Researcher: The target is the DUF371 domain-containing protein from Thermosphaera aggregans, with this sequence: MGLAMMVASEIVRAKGHPNITAKHKTTMEITKDYDLTVRGDCIIGVDADKAALDLSSKFKEALRLPGNLLYVVLESGGFREHLIAHCSRDIGATDPRRIIIRRSNFIEPATIGVYATKAAGDLDRRLINSLKSSDAVLTVRLYVLRLDDVEPVNA

The starting minibinder is: DIEQEIKLIKYRIKIVKKVLKQMDEKEKKGGKMSDEQKEFKEDLKELLKELKKELKKLLKKLKKKN

Co-folded model of the target and the binder:
């Protein structure tokens, strides 16, 4: 009998933007790009310090094990939000500019989680309102929760 | 598909419960948790409550279909 545990983690920091609307029903995105129009309604953070490509190889390997879960905690302006998504063998995490989490099962190079419990439009509006300033900081904490039959990874 | 959604939620609950149980066991053995680990534990407890509430909603919907 193995242990279910947090076996990999990452922190991504991004900035807010006046044009963040975060109304998209199925997707959320964090991007290294700064430019954002109101059409980018899945974007919740800009000017990020990491994209999918920049996540550690240990973290990416954990994302590719089906049965693992991706736990996400978002924080800005004293507001916290969280969601859970599923890992998948098909996750490449190779996009150099973006991180995407989806309620659907669609995977592209930026995707790090599927079957998410929340998309951009589901997030706490107080958190989203705090992100409507370029001075705001979004902290994204990413954790992979592993199946019982996998040994813990040493720190 | 409501039945598939229920399967997904049950799986999420199973894993989150096991993580919380392991954290409780480490505390009982005298392990110290950092402030960051304490926040993580509280976030997971809240997530578990949310998942259980959603499961109840889905089970009610399944009853109406059957």
């Amino acid at each position: 009998m193995g242990l279910a545990m947090m076996v990999a983690s990452e922190i991504v920091r991004a900035k807010g933007h006046p044009n963040i609307t975060a109304k998209h029903k199925t997707t959320m995105e964090i991007t290294k790009d700064y430019d954002l129009t109101v059409r980018g309604d899945c974007i919740i953070g800009v000017d990020a310090d990491k994209a999918a490509l920049d996540l550690s190889s240990k973290f990416k390997e954990a994302l590719r094990l089906p049965g693992n879960l991706l736990y996400v905690v978002l924080e800005s302006g004293g507001f916290r939000e969280h969601l859970i998504a599923h890992c998948s063998r098909d996750i490449g995490a190779t996009d150099p500019r973006r991180i995407i989490i989806r309620r659907s099962n669609f995977i592209e190079p930026a995707t790090i989680g599927v079957y998410a419990t929340k998309a951009a439009g589901d997030l706490d509006r107080r958190l989203i309102n705090s992100l409507k300033s370029s001075d705001a900081v979004l902290t994204v904490r990413l954790y992979v929760l592993r199946l019982d039959d996998v040994e813990p990874v040493n720190a | 598909d409501i039945e598939q959604e229920i399967k997904l939620i049950k799986y999420r609950i199973k894993i989150v419960k096991k993580v919380l149980k392991q954290m409780d066991e480490k505390e009982k053995k005298g392990g110290k948790m950092s402030d960051e680990q304490k926040e993580f534990k509280e976030d997971l407890k809240e997530l578990l409550k949310e998942l259980k509430k959603e499961l109840k909603k889905l089970l009610k919907k399944l009853k109406k279909k059957n």

Modeller: All structures and outcomes here are computed predictions, not laboratory measurements.

Researcher: What does V19F+L47D do to the binder?

Modeller: The calculation favors it, so it becomes the parent sequence for what follows. In helix 1, F19 keeps target A4 and M5 and also reaches L145. In helix 2, D47 hydrogen-bonds to target Y71 and H82, where leucine only packed. Either mutation could be responsible.

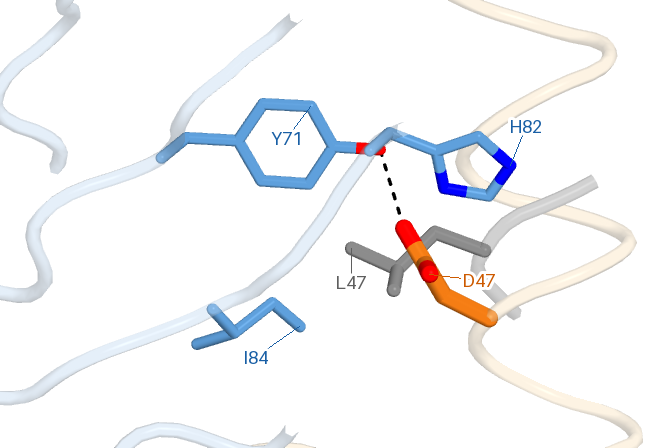
L47D beside target Y71, H82 and I84, with the old side chain gray, the new orange and target residues blue. Dashes in these pictures mark polar contacts in a single prediction; only those that persist from model to model count as bonds in the text.

Researcher: And Y11L+Q22M+E39Q+D43G?

Modeller: The predicted effect is negative. L11 loses tyrosine's hydrogen bond to the target G67 backbone and most of its packing. Positions 39 and 43 both give up salt bridges to target R80, which may add to the cost.

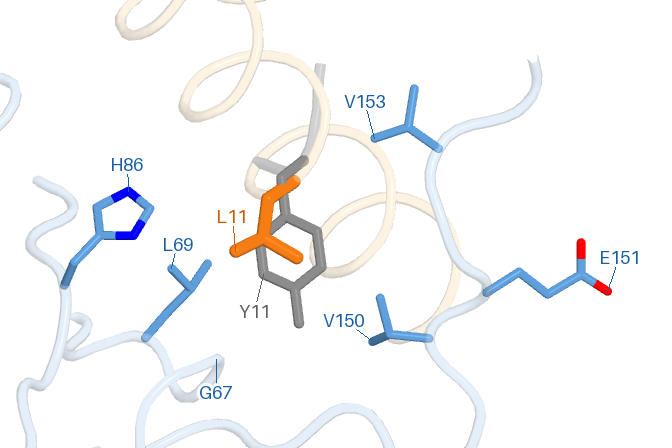
Y11L near target G67, L69 and V150.

Researcher: How about K18H+Q22A+E39Q+E46G?

Modeller: The score hardly moves, and the parent sequence stays. H18 keeps lysine's contacts at the target's N-terminus. Losing the bonds from binder Q22, E39 and E46 to target A4, R80 and H82 has no net effect, suggesting they are dispensable.

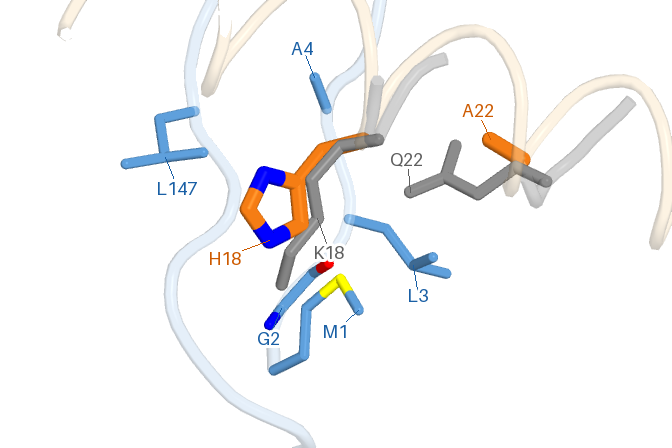
K18H+Q22A beside target M1, L3 and A4.

Researcher: What happens with E39S+E46P?

Modeller: It is strongly disfavored. The links to target R80 and H82 go, and the binder shifts. Similar losses were just tolerated, so proline distorting helix 2 is the likelier cause.

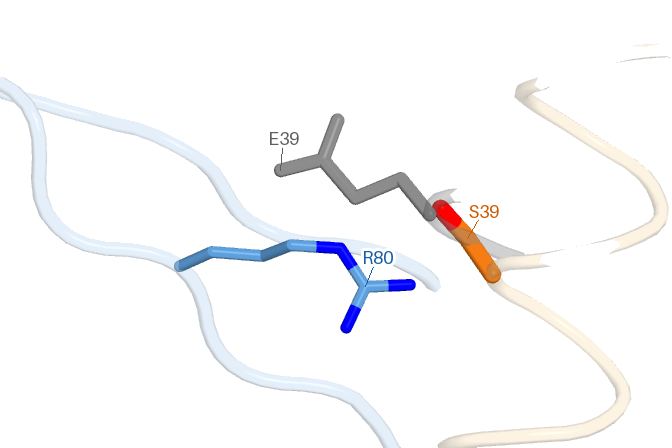
E39S near target R80.

Researcher: What about L8H+R12V+E39P+E46A?

Modeller: That candidate is inferior by the score. The binder moves, H8 leaves target H86 and Y115, and V12 lacks arginine's hydrogen bonds to them. Proline may also strain helix 2.

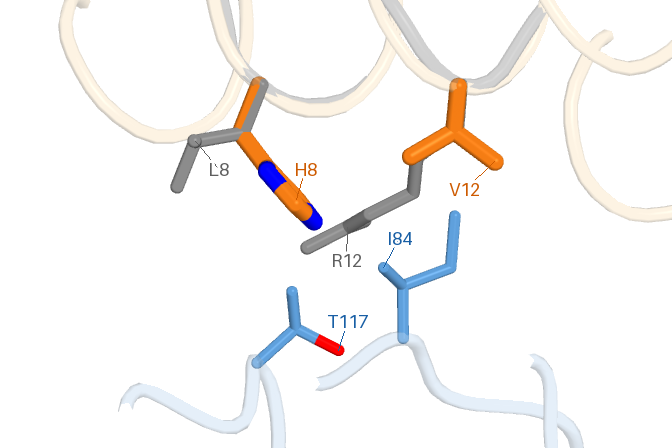
R12V+L8H near target I84 and T117, with the old binder overlaid on the new pose.

Researcher: And R12I+Q22R?

Modeller: The predicted effect is neutral, so neither is kept. I12 retains only packing against target I84, while the binder shifts and its E39 pairs with target R141. Arginine's hydrogen bonds at 12 appear replaceable.

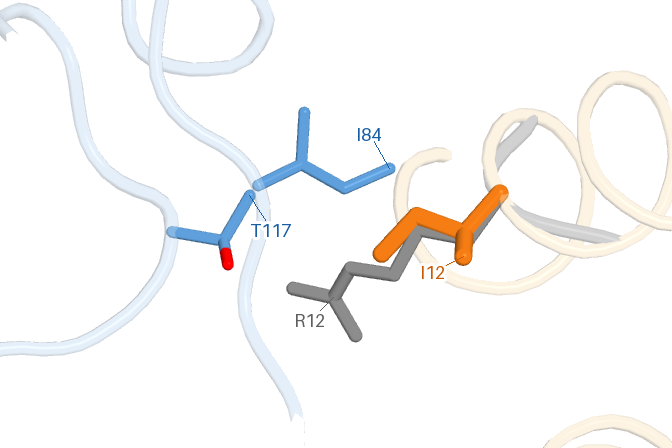
R12I near target I84 and T117, with the old binder overlaid on the new pose.

Researcher: How does R12E+K18I+E39Q+E46I fare?

Modeller: It is superior by the score, and the parent sequence takes all four mutations. In a shifted pose, E12 hydrogen-bonds to target H82 and T117, plausibly suiting that polar edge of the site. Q39 lies against target R141 and I46 against R80, while I18 makes little contact. No single mutation can be credited.

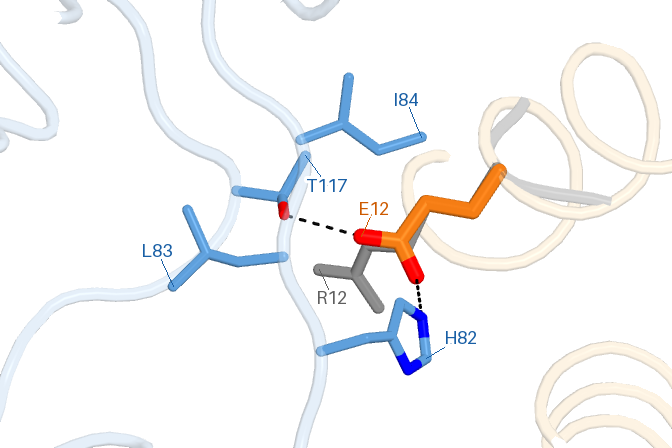
R12E beside target H82, I84 and T117, with the old binder overlaid on the new pose.

Researcher: From that parent sequence, what does L8M+E12Q+F40M+I46V do?

Modeller: The calculation disfavors it. As the binder shifts, Q12 trades target H82 and T117 for H86 and the Y115 backbone. M40 also loses target Y143, part of the hydrophobic patch that phenylalanine covers.

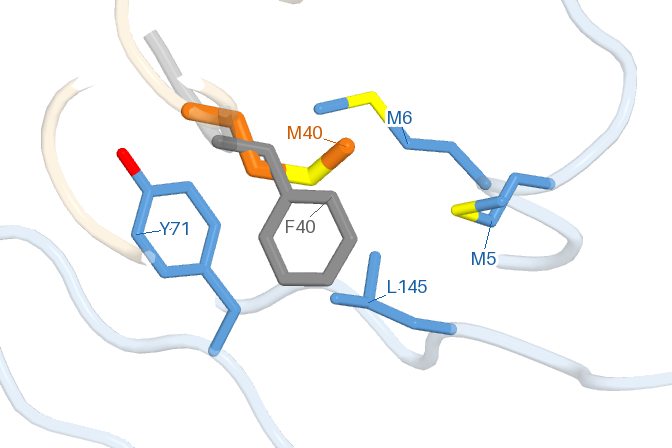
F40M near target M6, Y71 and L145, with the old binder overlaid on the new pose.

Researcher: What about K7R+F19L+D43R+L44R?

Modeller: The predicted effect is strongly negative, and no reliable binding arrangement emerges. In the parent sequence, D43 forms salt bridges with target R80 and R141, so arginine there probably meets repulsion. R44 also replaces a hydrophobic partner of target Y71 with a charge.

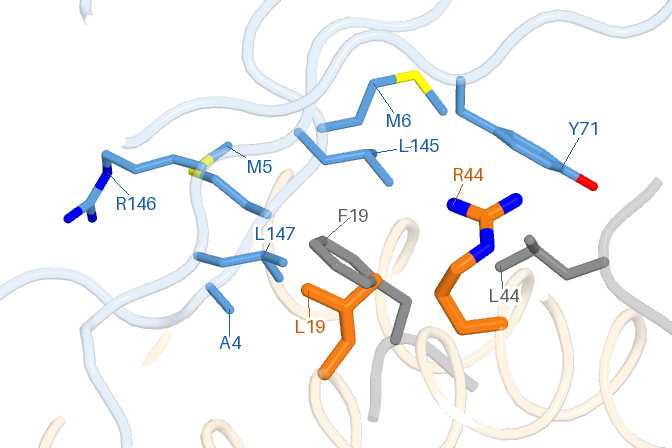
F19L+L44R with target M5, Y71 and L145.

Researcher: And Q4M+L8I?

Modeller: The calculation is indifferent, so the parent sequence stands. M4 only grazes the target's C-terminal tail, and I8 keeps target T117 while adding V153. Extra contact out there seems to matter little.

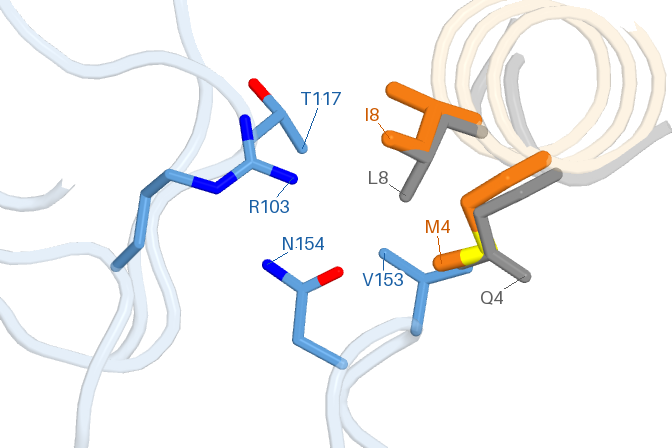
L8I+Q4M near target T117, V153 and N154.

Researcher: What comes of F19I+K21W+Q39E+F40D?

Modeller: It is disfavored. The binder shifts, and D40 gains a salt bridge to target R141 but gives up M6, Y71 and L145. The ion pair may not repay that lost hydrophobic cover. W21 finds no lasting partner.

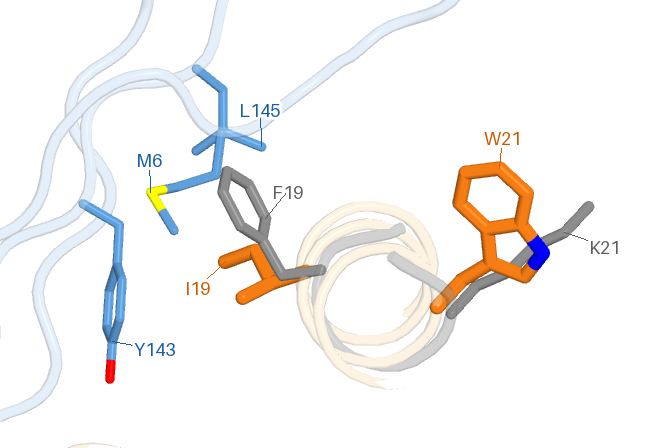
F19I+K21W with target M6, Y143 and L145, the old binder overlaid on the new pose.

Researcher: How about E12N+E36V+F40I+D47E?

Modeller: By the score, it is far inferior. In a changed pose, the longer E47 bonds to target T117 instead of Y71 and R80, N12 moves to target H86, and I40 loses M6 and Y143. Keeping the charge at 47 does not preserve its partners.

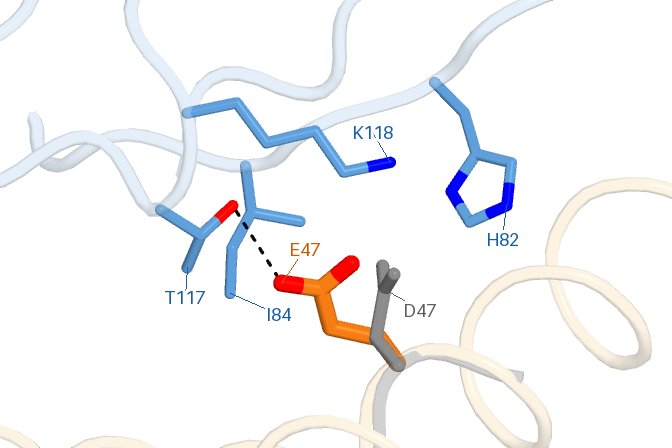
D47E near target H82, T117 and K118, with the old binder overlaid on the new pose.

Researcher: And F40V+L44A?

Modeller: The predicted effect is negligible, and neither carries forward. V40 still touches target M6, Y71 and Y143, while A44 hydrogen-bonds to Y71 through its backbone. Smaller nonpolar side chains seem acceptable here.

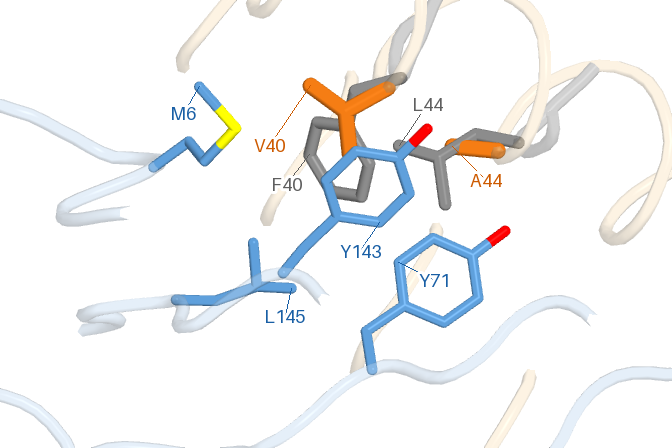
F40V+L44A beside target M6, Y71 and Y143.

Researcher: What does Q39D+L44K do?

Modeller: The calculation heavily disfavors it and cannot place the binder with confidence. Position 39 has accommodated an acid before, so I suspect K44. Like arginine earlier, it brings a positive charge to a position that packs against target Y71.

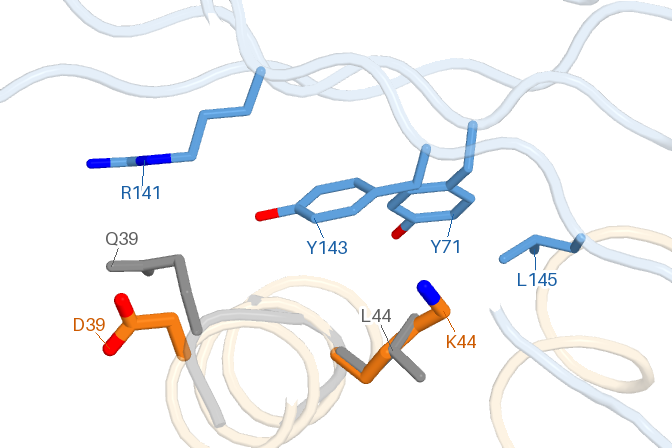
Q39D+L44K with target Y71 and R141.

Researcher: What about E12R+I18V+F19Y+K21R?

Modeller: The predicted effect is sharply negative. Restoring R12 removes glutamate's hydrogen bonds to target H82 and T117, and binder I15 and V16 lose target I84 and Y71. Y19 gains a bond to the target R146 backbone, without rescuing the candidate.

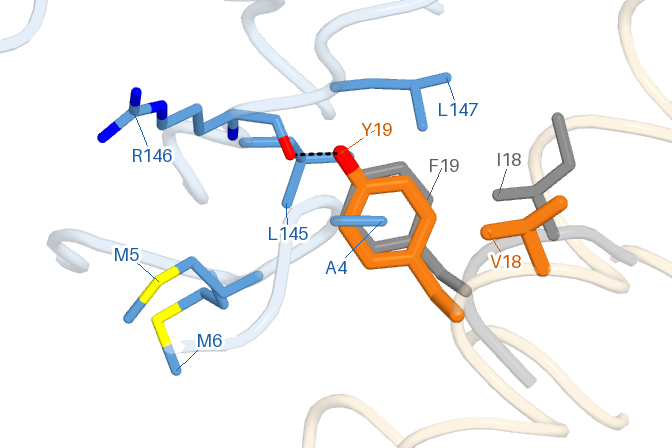
F19Y+I18V near target A4, L145 and R146.

Researcher: And E12H+Q22M+E36D+Q39F?

Modeller: It is inferior by the score. H12 packs against target L83 and I84 without glutamate's hydrogen bonds, and binder D43 loses its links to target R141 and Y143. These losses may outweigh D36's new bond to target S9.

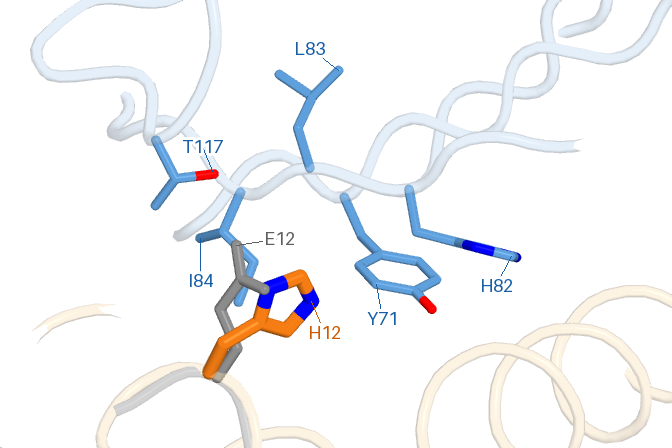
E12H beside target H82, L83 and I84.

Researcher: How does F19I+D47T fare?

Modeller: It scores level with the parent sequence, which is retained. I19 still meets target A4 and L145, and T47 hydrogen-bonds to target Y71 and R80, so charge at 47 looks optional. Binder E12 loses its hydrogen bonds too, which cautions against explaining everything through them.

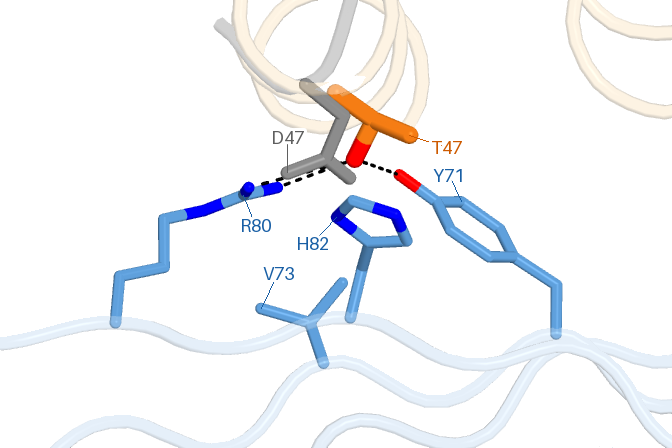
D47T beside target Y71, R80 and H82.

Researcher: What happens with Q4R+V16M+F19Y+D47N?

Modeller: The calculation disfavors it. N47 hydrogen-bonds to target Y71, R80 and H82, and M16 adds packing on H82. Y19 again bonds to the target R146 backbone but loses A4. The contacts offer no clear explanation.

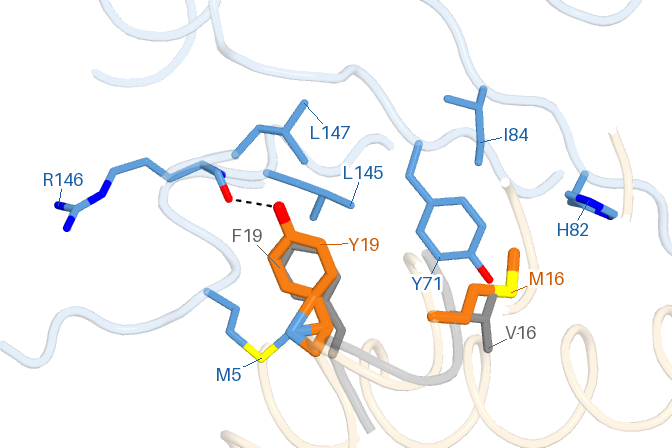
F19Y+V16M near target Y71, H82 and R146.

Researcher: And K7P+D47Q?

Modeller: The predicted effect is large and negative. Q47 reaches target R80 and H82 but loses Y71, and binder E12 comes away from target I84 and T117. P7 has no steady target contact but could disrupt helix 1.

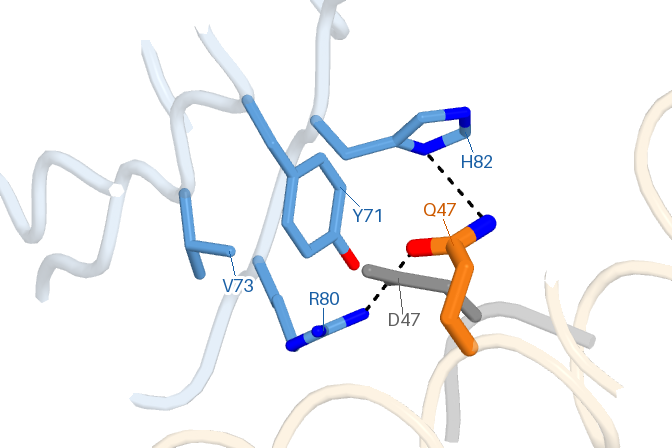
D47Q near target Y71, R80 and H82.

Researcher: Which design is best overall?

Modeller: The one carrying R12E+K18I+V19F+E39Q+E46I+L47D. It is superior to the start by the score and has a confidently predicted interface: DIEQEIKLIKYEIKIVKIFLKQMDEKEKKGGKMSDEQKQFKEDLKIDLKELKKELKKLLKKLKKKN

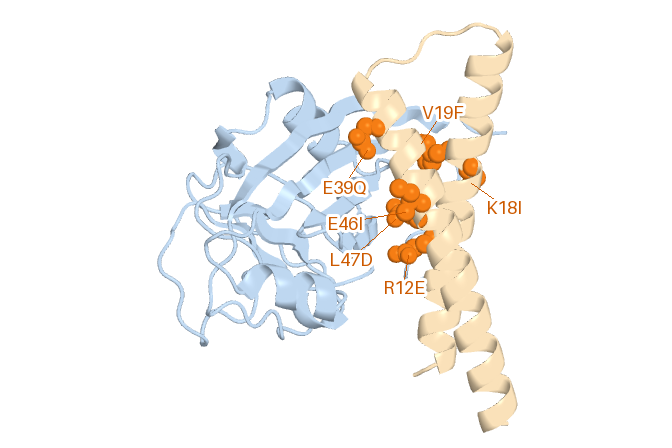
The final complex, with the target pale blue, the binder pale orange and mutated side chains as orange spheres.

Researcher: What does this target want from a binder?

Modeller: The predictions favor hydrophobic cover for its exposed strands, flanked by polar partners. Binder I15 and V16 cover target L69, I84 and Y71. F19 meets target A4, M5 and L145, F40 meets M6, Y71, Y143 and L145, and L44 rests on Y71. Smaller nonpolar residues can serve at 19, 40 and 44.

On the polar side, they favor aspartate at binder 43 facing target R80 and R141, aspartate or threonine at 47 bonding to Y71 and R80, and glutamate at 12 near H82 and T117.

They argue against helix prolines, positive charge at 43 or 44, aspartate at 40, tyrosine at 19, and longer glutamate or glutamine at 47. Every candidate combines mutations, so these individual preferences remain inferences.